Scientist: A phenylalanine stands out among the strand residues at this site on a carboxypeptidase regulatory-like domain-containing protein from Methylococcaceae. Our binder is an 88-residue minibinder.

The target is: MKTQFQIILLIVTFLSGNAAFAESTALQPQAQGDITFVSGGVGLDEVDAIHSLKPNYNLHLLFAISSGKYLSDIEVAIFDKKGNGYLQAVSLGPFMLVNLKPGSYYVKAQLDGKAIKKKVTVTGHKATSVSFIWPHE

The starting binder is: SEDEKEIEEGFNELIKLADELIEKYKKRGKDSEEKIKQLEQLKKSIEYLREPKEDPGTQFRMIESLYDELDQLGEELGIEIKNPYKDR

A model of the two together, with the target as the first chain:
């Protein structure tokens, strides 16, 4: 009598989801925890719509590149000086509106591997406006 | 067209306002180097935005947003920059 023992090696692979940046939907208000945001502005209808939403948000971000290329898919990260993260999202247009608690933050915007980082202060009474402008196509 | 002329005038005014803030920070001197650097960078960025031509509606809203950014950069001087585009 031959007895065969089969050893089944169960390989449990944990796929590390690198969903560091939340998916965005243009003109749809979204949330990550207590942070709300919206993006858009591809085309005149979206520009008008995003403009009408500005009063609901205290941080207004502008993204642009020269040379006529339309901007989308800007990776945005917002964090404090201790490195605590508040937002990781993709802008689907040249405008992103964010609602943050008053405080000091860093905003990093990345397009095609080129990052611009700026220090911003959000207050309790006036919206903060900040631009990120890449010099090439 | 009238829209293109208005947009060009908007960018020209933004550059003028940035230069005025730079001059005032230079006259202040003390603790102004970072603001001057930020304003000089913003001015270069504004020059990029007038080349290429976006559609007029998008450029109008970009100019509106840049007015608010300039107003913030002038706050330490006690200067208020009125945004002519905010009331539509």
């Amino acid at each position: 009598m031959k007895t065969q023992f089969q050893i089944i090696l169960l390989i449990v692979t944990f796929l590390s989801g690198n969903a560091a940046f939340a998916e965005s939907t243009a003109l749809q208000p979204q949330a990550q925890g207590d942070i709300t945001f919206v993006s858009g502005g591809v085309g005149l209808d979206e520009v008008d719509a995003i403009h009408s939403l500005k009063p609901n948000y205290n941080l207004h971000l502008l993204f642009a590149i020269s040379s006529g290329k339309y901007l989308s898919d800007i990776e945005v990260a917002i964090f404090d000086k201790k490195g605590n993260g508040y937002l990781q999202a993709v802008s689907l247009g040249p405008f992103m509106l964010v609602n943050l608690k008053p405080g000091s933050y860093y905003v990093k915007a990345q397009l095609d591997g080129k990052a611009i980082k700026k220090k911003v202060t959000v207050t309790g009474h006036k919206a903060t406006s900040v631009s990120f402008i890449w010099p090439h196509e | 067209s009238e829209d293109e002329k208005e947009i060009e005038e908007g960018f020209n005014e933004l550059i003028k306002l940035a230069d005025e803030l730079i001059e005032k920070y230079k006259k202040r001197g003390k603790d102004s180097e970072e603001k001057i650097k930020q304003l000089e960078q913003l001015k270069k960025s504004i020059e990029y935005l007038r080349e290429p031509k976006e559609d007029p509606g998008t450029q109008f809203r970009m100019i509106e947003s840049l007015y608010d950014e300039l107003d913030q950069l002038g706050e330490e001087l006690g200067i208020e920059i009125k945004n002519p585009y905010k009331d539509r």

How do they meet?

Colleague: The binder's third helix lies against that phenylalanine, F95, the target's L62 and its strand around S129. The second helix covers the target's I133. Every structure here is a model, and every effect on binding is a computed judgment of the interface, never a measurement. Each variant is compared with the parent sequence, the best design so far.

Scientist: Should I prioritize S65I, in the binder's third helix?

Colleague: No particular reason; predicted binding is about unchanged. Serine touches the target's L62, and isoleucine adds F95. The binder's K53 gains a contact, but its R61 loses a hydrogen bond to the target's H51, so the changes may cancel. Serine stays.

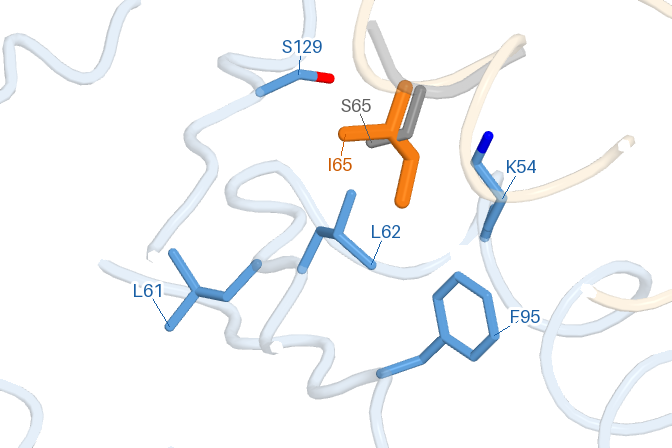
S65I near target L62 and F95, with the old side chain gray, the new one orange and target residues blue. Each close-up shows one of several predicted models, with close polar atoms joined by dashes; the discussion ignores those that don't recur across predictions.

Scientist: Suppose S45W and Q72T were both present. Would this be a poorer binder?

Colleague: Yes, a far poorer one by prediction. In the second helix, S45 rests against the target's I133; in the third, Q72 touches T128 and hydrogen-bonds to the S129 backbone. The variant has no reliable placement. Tryptophan may be too bulky or threonine too short, but neither can be singled out.

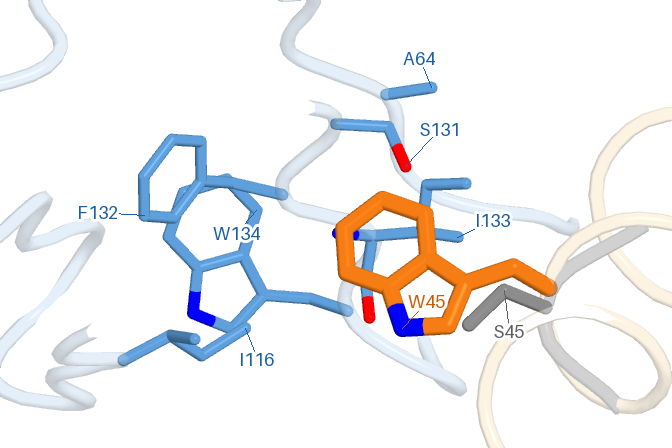
S45W laid onto the earlier pose, near target S131, I133 and W134.

Scientist: True or false: L49Q, in the second helix, strengthens binding.

Colleague: False; predicted binding gets much weaker. Glutamine touches the target's A64 and I133 just as leucine does, but the binder's L66 loses contact with the target's L62. A polar amide probably suits this nonpolar patch poorly.

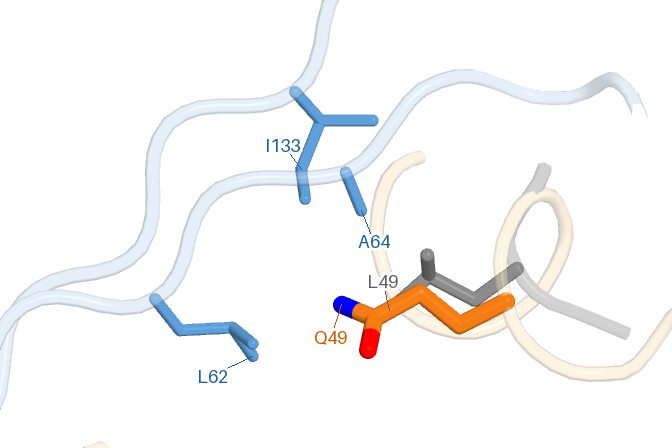
L49Q with target L62, A64 and I133.

Scientist: How does E69D, in the third helix, fare against the parent sequence?

Colleague: Far worse in the prediction. Glutamate forms a salt bridge with the target's K118, lies against S129 and V130, and hydrogen-bonds to S131, including its backbone. With aspartate, the docking becomes uncertain. The charge is the same, so being one carbon shorter probably matters.

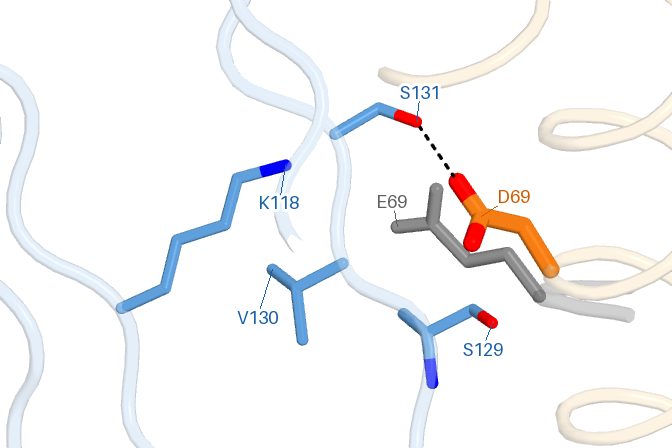
E69D with target K118, S129, V130 and S131.

Scientist: Should a variant with D68E and E69R bind worse?

Colleague: Yes, it is expected to bind much worse. The binder's D68 only grazes the target's K54 and S129, while E69 has that polar network. No dependable arrangement emerges for the variant. Arginine reverses the charge near the target's K118 and cannot accept glutamate's hydrogen bonds, a plausible cause, though D68E may contribute.

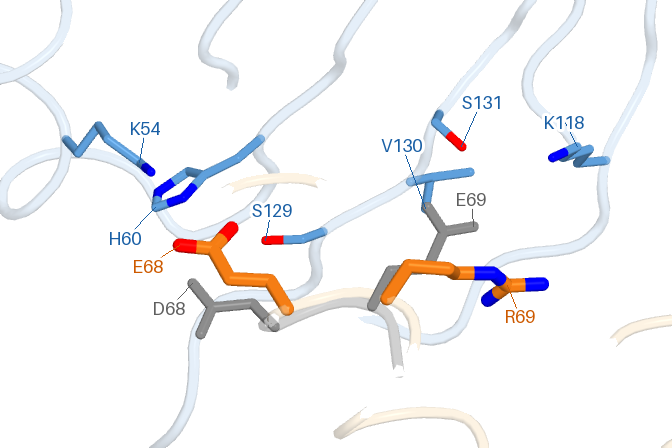
D68E and E69R laid onto the earlier pose, near target K54, K118 and S131.

Scientist: Any binding penalty from Q72N?

Colleague: None; it's a predicted bonus. Asparagine gives up glutamine's packing on the target's T128 and S129, but hydrogen-bonds to the backbone of both A127 and S129. The shorter amide seems to fit that backbone better, even though the binder's Y48 loses the target's S66 and its R61 loses the hydrogen bond to H51. This becomes the parent sequence.

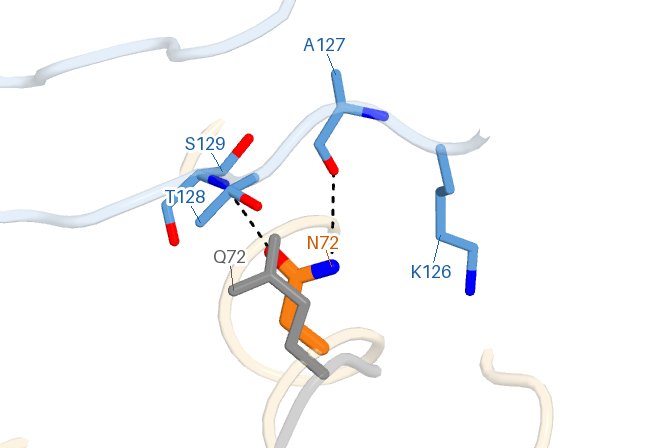
Q72N with target A127, T128 and S129.

Scientist: Is N12D, in the first helix, worth prioritizing?

Colleague: Not especially; computed binding stays about level. Neither side chain has a lasting target contact, so the new charge has no evident partner. The binder's Y48 regains the target's S66, but the swap isn't kept.

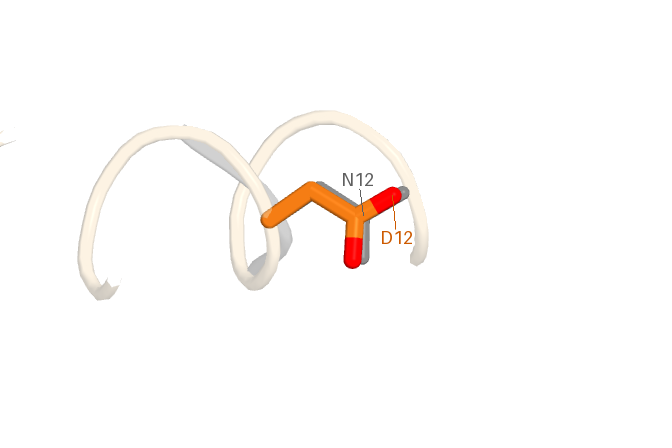
N12D, with no target residue close enough to be drawn.

Scientist: Suppose we had E69L and N72L together. A poorer binder?

Colleague: Yes, predicted to be far poorer. Binder E69 and N72 hydrogen-bond to the target's S131, A127 and S129, and without them the model cannot place the binder with confidence. Leucine side chains make no hydrogen bonds, which likely leaves that backbone unsatisfied, though each swap's share is unknown.

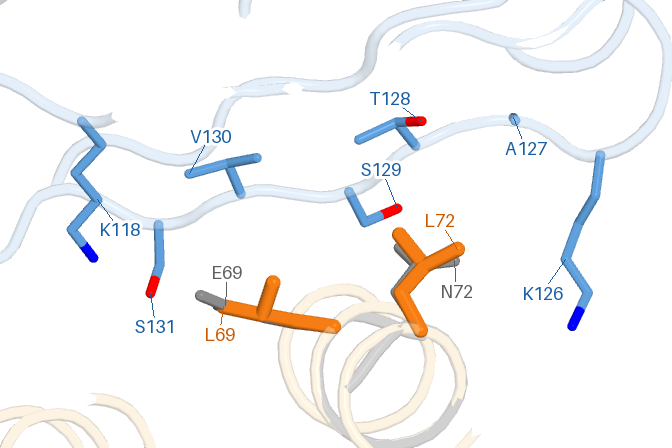
E69L and N72L laid onto the earlier pose, near target A127, S129 and S131.

Scientist: True or false: Y48H, in the second helix, improves binding.

Colleague: False; modelled binding is essentially unchanged. Tyrosine leans on the target's P135, whereas histidine leans on S66, and the binder's R61 recovers its hydrogen bond to the target's H51. Either ring seems acceptable against these loop residues. Tyrosine stays.

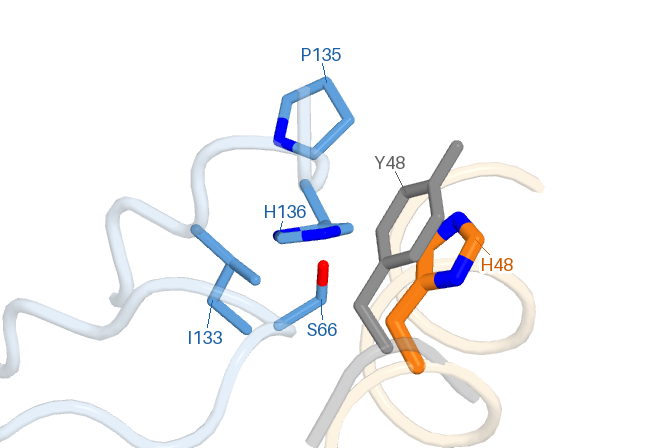
Y48H with target S66, I133 and P135.

Scientist: How does a variant with G10A and S45D fare?

Colleague: Better, by prediction, so both swaps join the parent sequence. Binder position 10, in the first helix, has no stable target contact either way. Aspartate at 45 touches the target's I133 as serine does, and the binder's Y48 regains the target's S66. That explains little. Alanine may steady the helix, or aspartate may suit the target's nearby K118, although no salt bridge appears. Neither swap can take the credit alone.

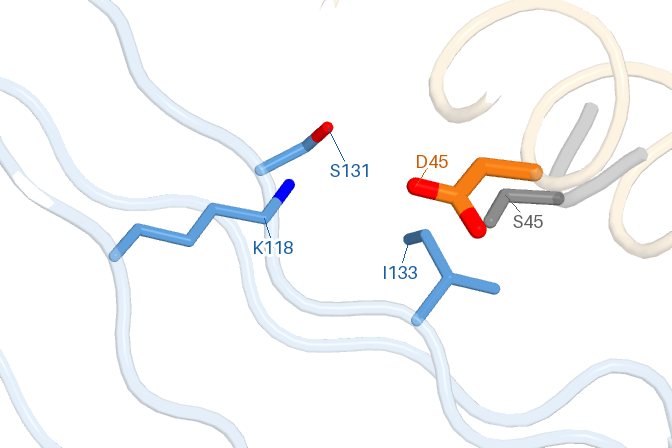
S45D with target K118, S131 and I133.

Scientist: Should K53V, in the loop after the second helix, bind worse?

Colleague: No, it should bind about the same, going by the prediction. Lysine lies along the target's S67 and G68, and valine keeps only G68. That lost contact appears to matter little. We keep lysine.

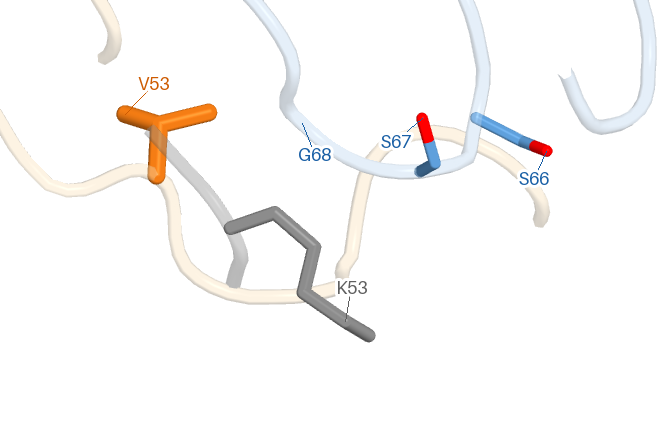
K53V with target S66, S67 and G68.

Scientist: Any penalty from E51K, in the same loop?

Colleague: None predicted, and no bonus either. Glutamate has no persistent target contact, and lysine just brushes the target's S66. With so little contact, reversing the charge seems harmless. The parent sequence stands.

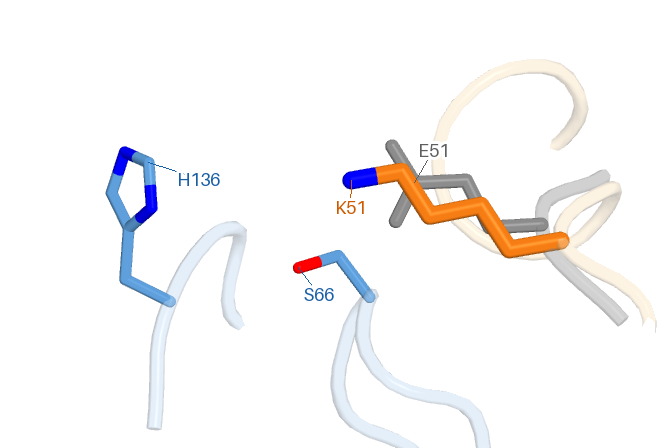
E51K with target S66 and H136.

Scientist: Should I prioritize L49N with R61I?

Colleague: No, deprioritize it; predicted binding falls sharply. Asparagine still touches the target's I133. Isoleucine, in the third helix, keeps arginine's contacts with the target's V47 and F95 but loses H51. The binder's Y48 also lets go of target S66 and I133, and its D55 of target L44. A polar residue at 49 echoes L49Q, but R61I could share the blame.

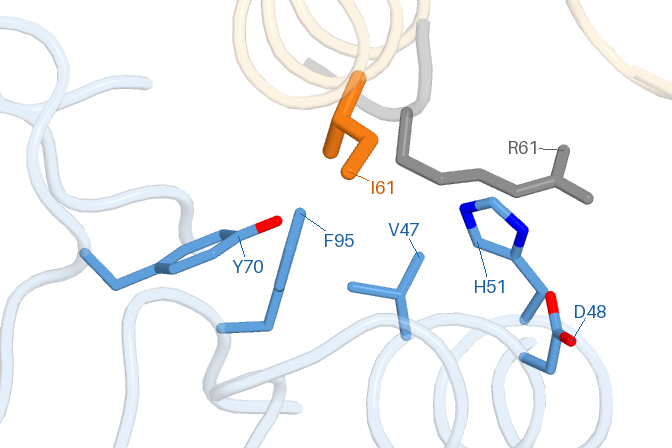
R61I with target V47, H51 and F95.

Scientist: Suppose E75H were present, in the third helix. Would binding be poorer?

Colleague: No, it is predicted to be about as good as before. Glutamate only skims the target's K126, and histidine holds no regular contact. The binder's K53 also loses the target's S67. Both contacts look marginal, and the swap isn't adopted.

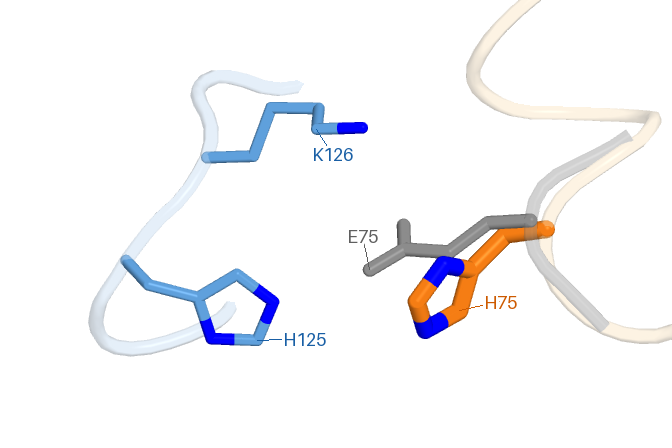
E75H with target H125 and K126.

Scientist: True or false: K53T strengthens binding.

Colleague: False; computed binding hardly moves. Threonine loses lysine's contacts with both S67 and G68 on the target. Together with K53V, that suggests this side chain contributes little. Lysine remains.

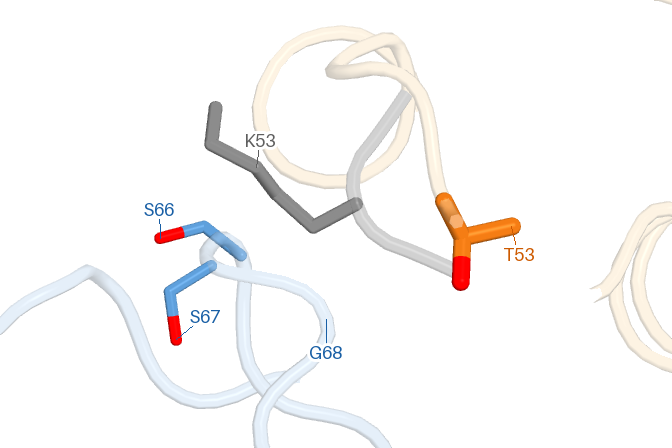
K53T with target S66, S67 and G68.

Scientist: How does Q38D with D55G fare?

Colleague: About equally in the prediction. Binder position 38, in the second helix, makes no sustained target contact with either residue. In the loop, glycine gives up aspartate's contact with the target's L44. A carboxylate probably gains little from a leucine anyway. Neither swap is carried forward.

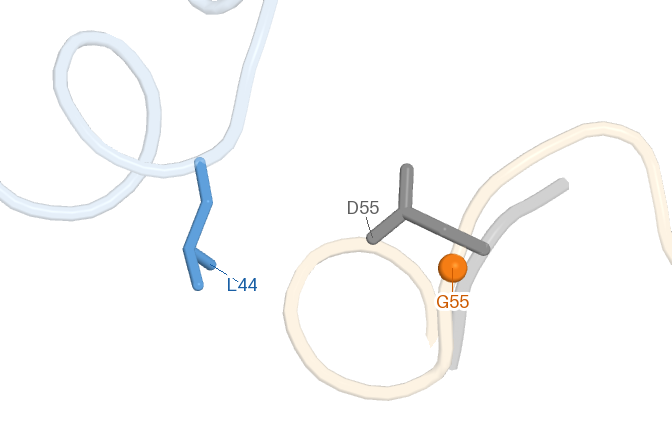
D55G with target L44.

Scientist: Which design comes out best, then?

Colleague: The one with G10A, S45D and Q72N, predicted to bind far better than the start, with a confidently modelled interface.

Its sequence is: SEDEKEIEEAFNELIKLADELIEKYKKRGKDSEEKIKQLEQLKKDIEYLREPKEDPGTQFRMIESLYDELDNLGEELGIEIKNPYKDR

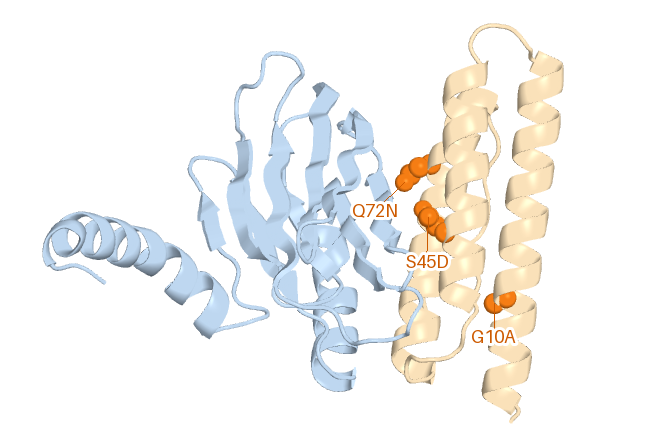
The final complex, with the target pale blue, the binder pale orange and side chains that differ from the start as orange spheres.

Scientist: What does this target want from a binder?

Colleague: The predictions favor polar side chains of the right length along the target's A127 to S131: glutamate at binder position 69 for S131, and asparagine at 72 for the A127 and S129 backbone. They favor leucine at 49 against the target's I133, with tyrosine or histidine at 48. Aspartate at 45 is favored together with alanine at 10.

The best model also keeps binder M62, S65 and L66 on target L62, binder R61 across target V47, H51 and F95, and salt bridges from binder E64 and D71 to target K54 and K126. Of those, only position 65 is varied alone, and it accepts isoleucine. Binder positions 12, 51, 53 and 75 look tolerant, as do 38 and 55 when swapped together.

The predictions argue against shortening E69 or putting a polar amide at 49. On the weaker evidence of paired swaps, they also discourage arginine or leucine at 69, threonine or leucine at 72, tryptophan at 45 and isoleucine at 61.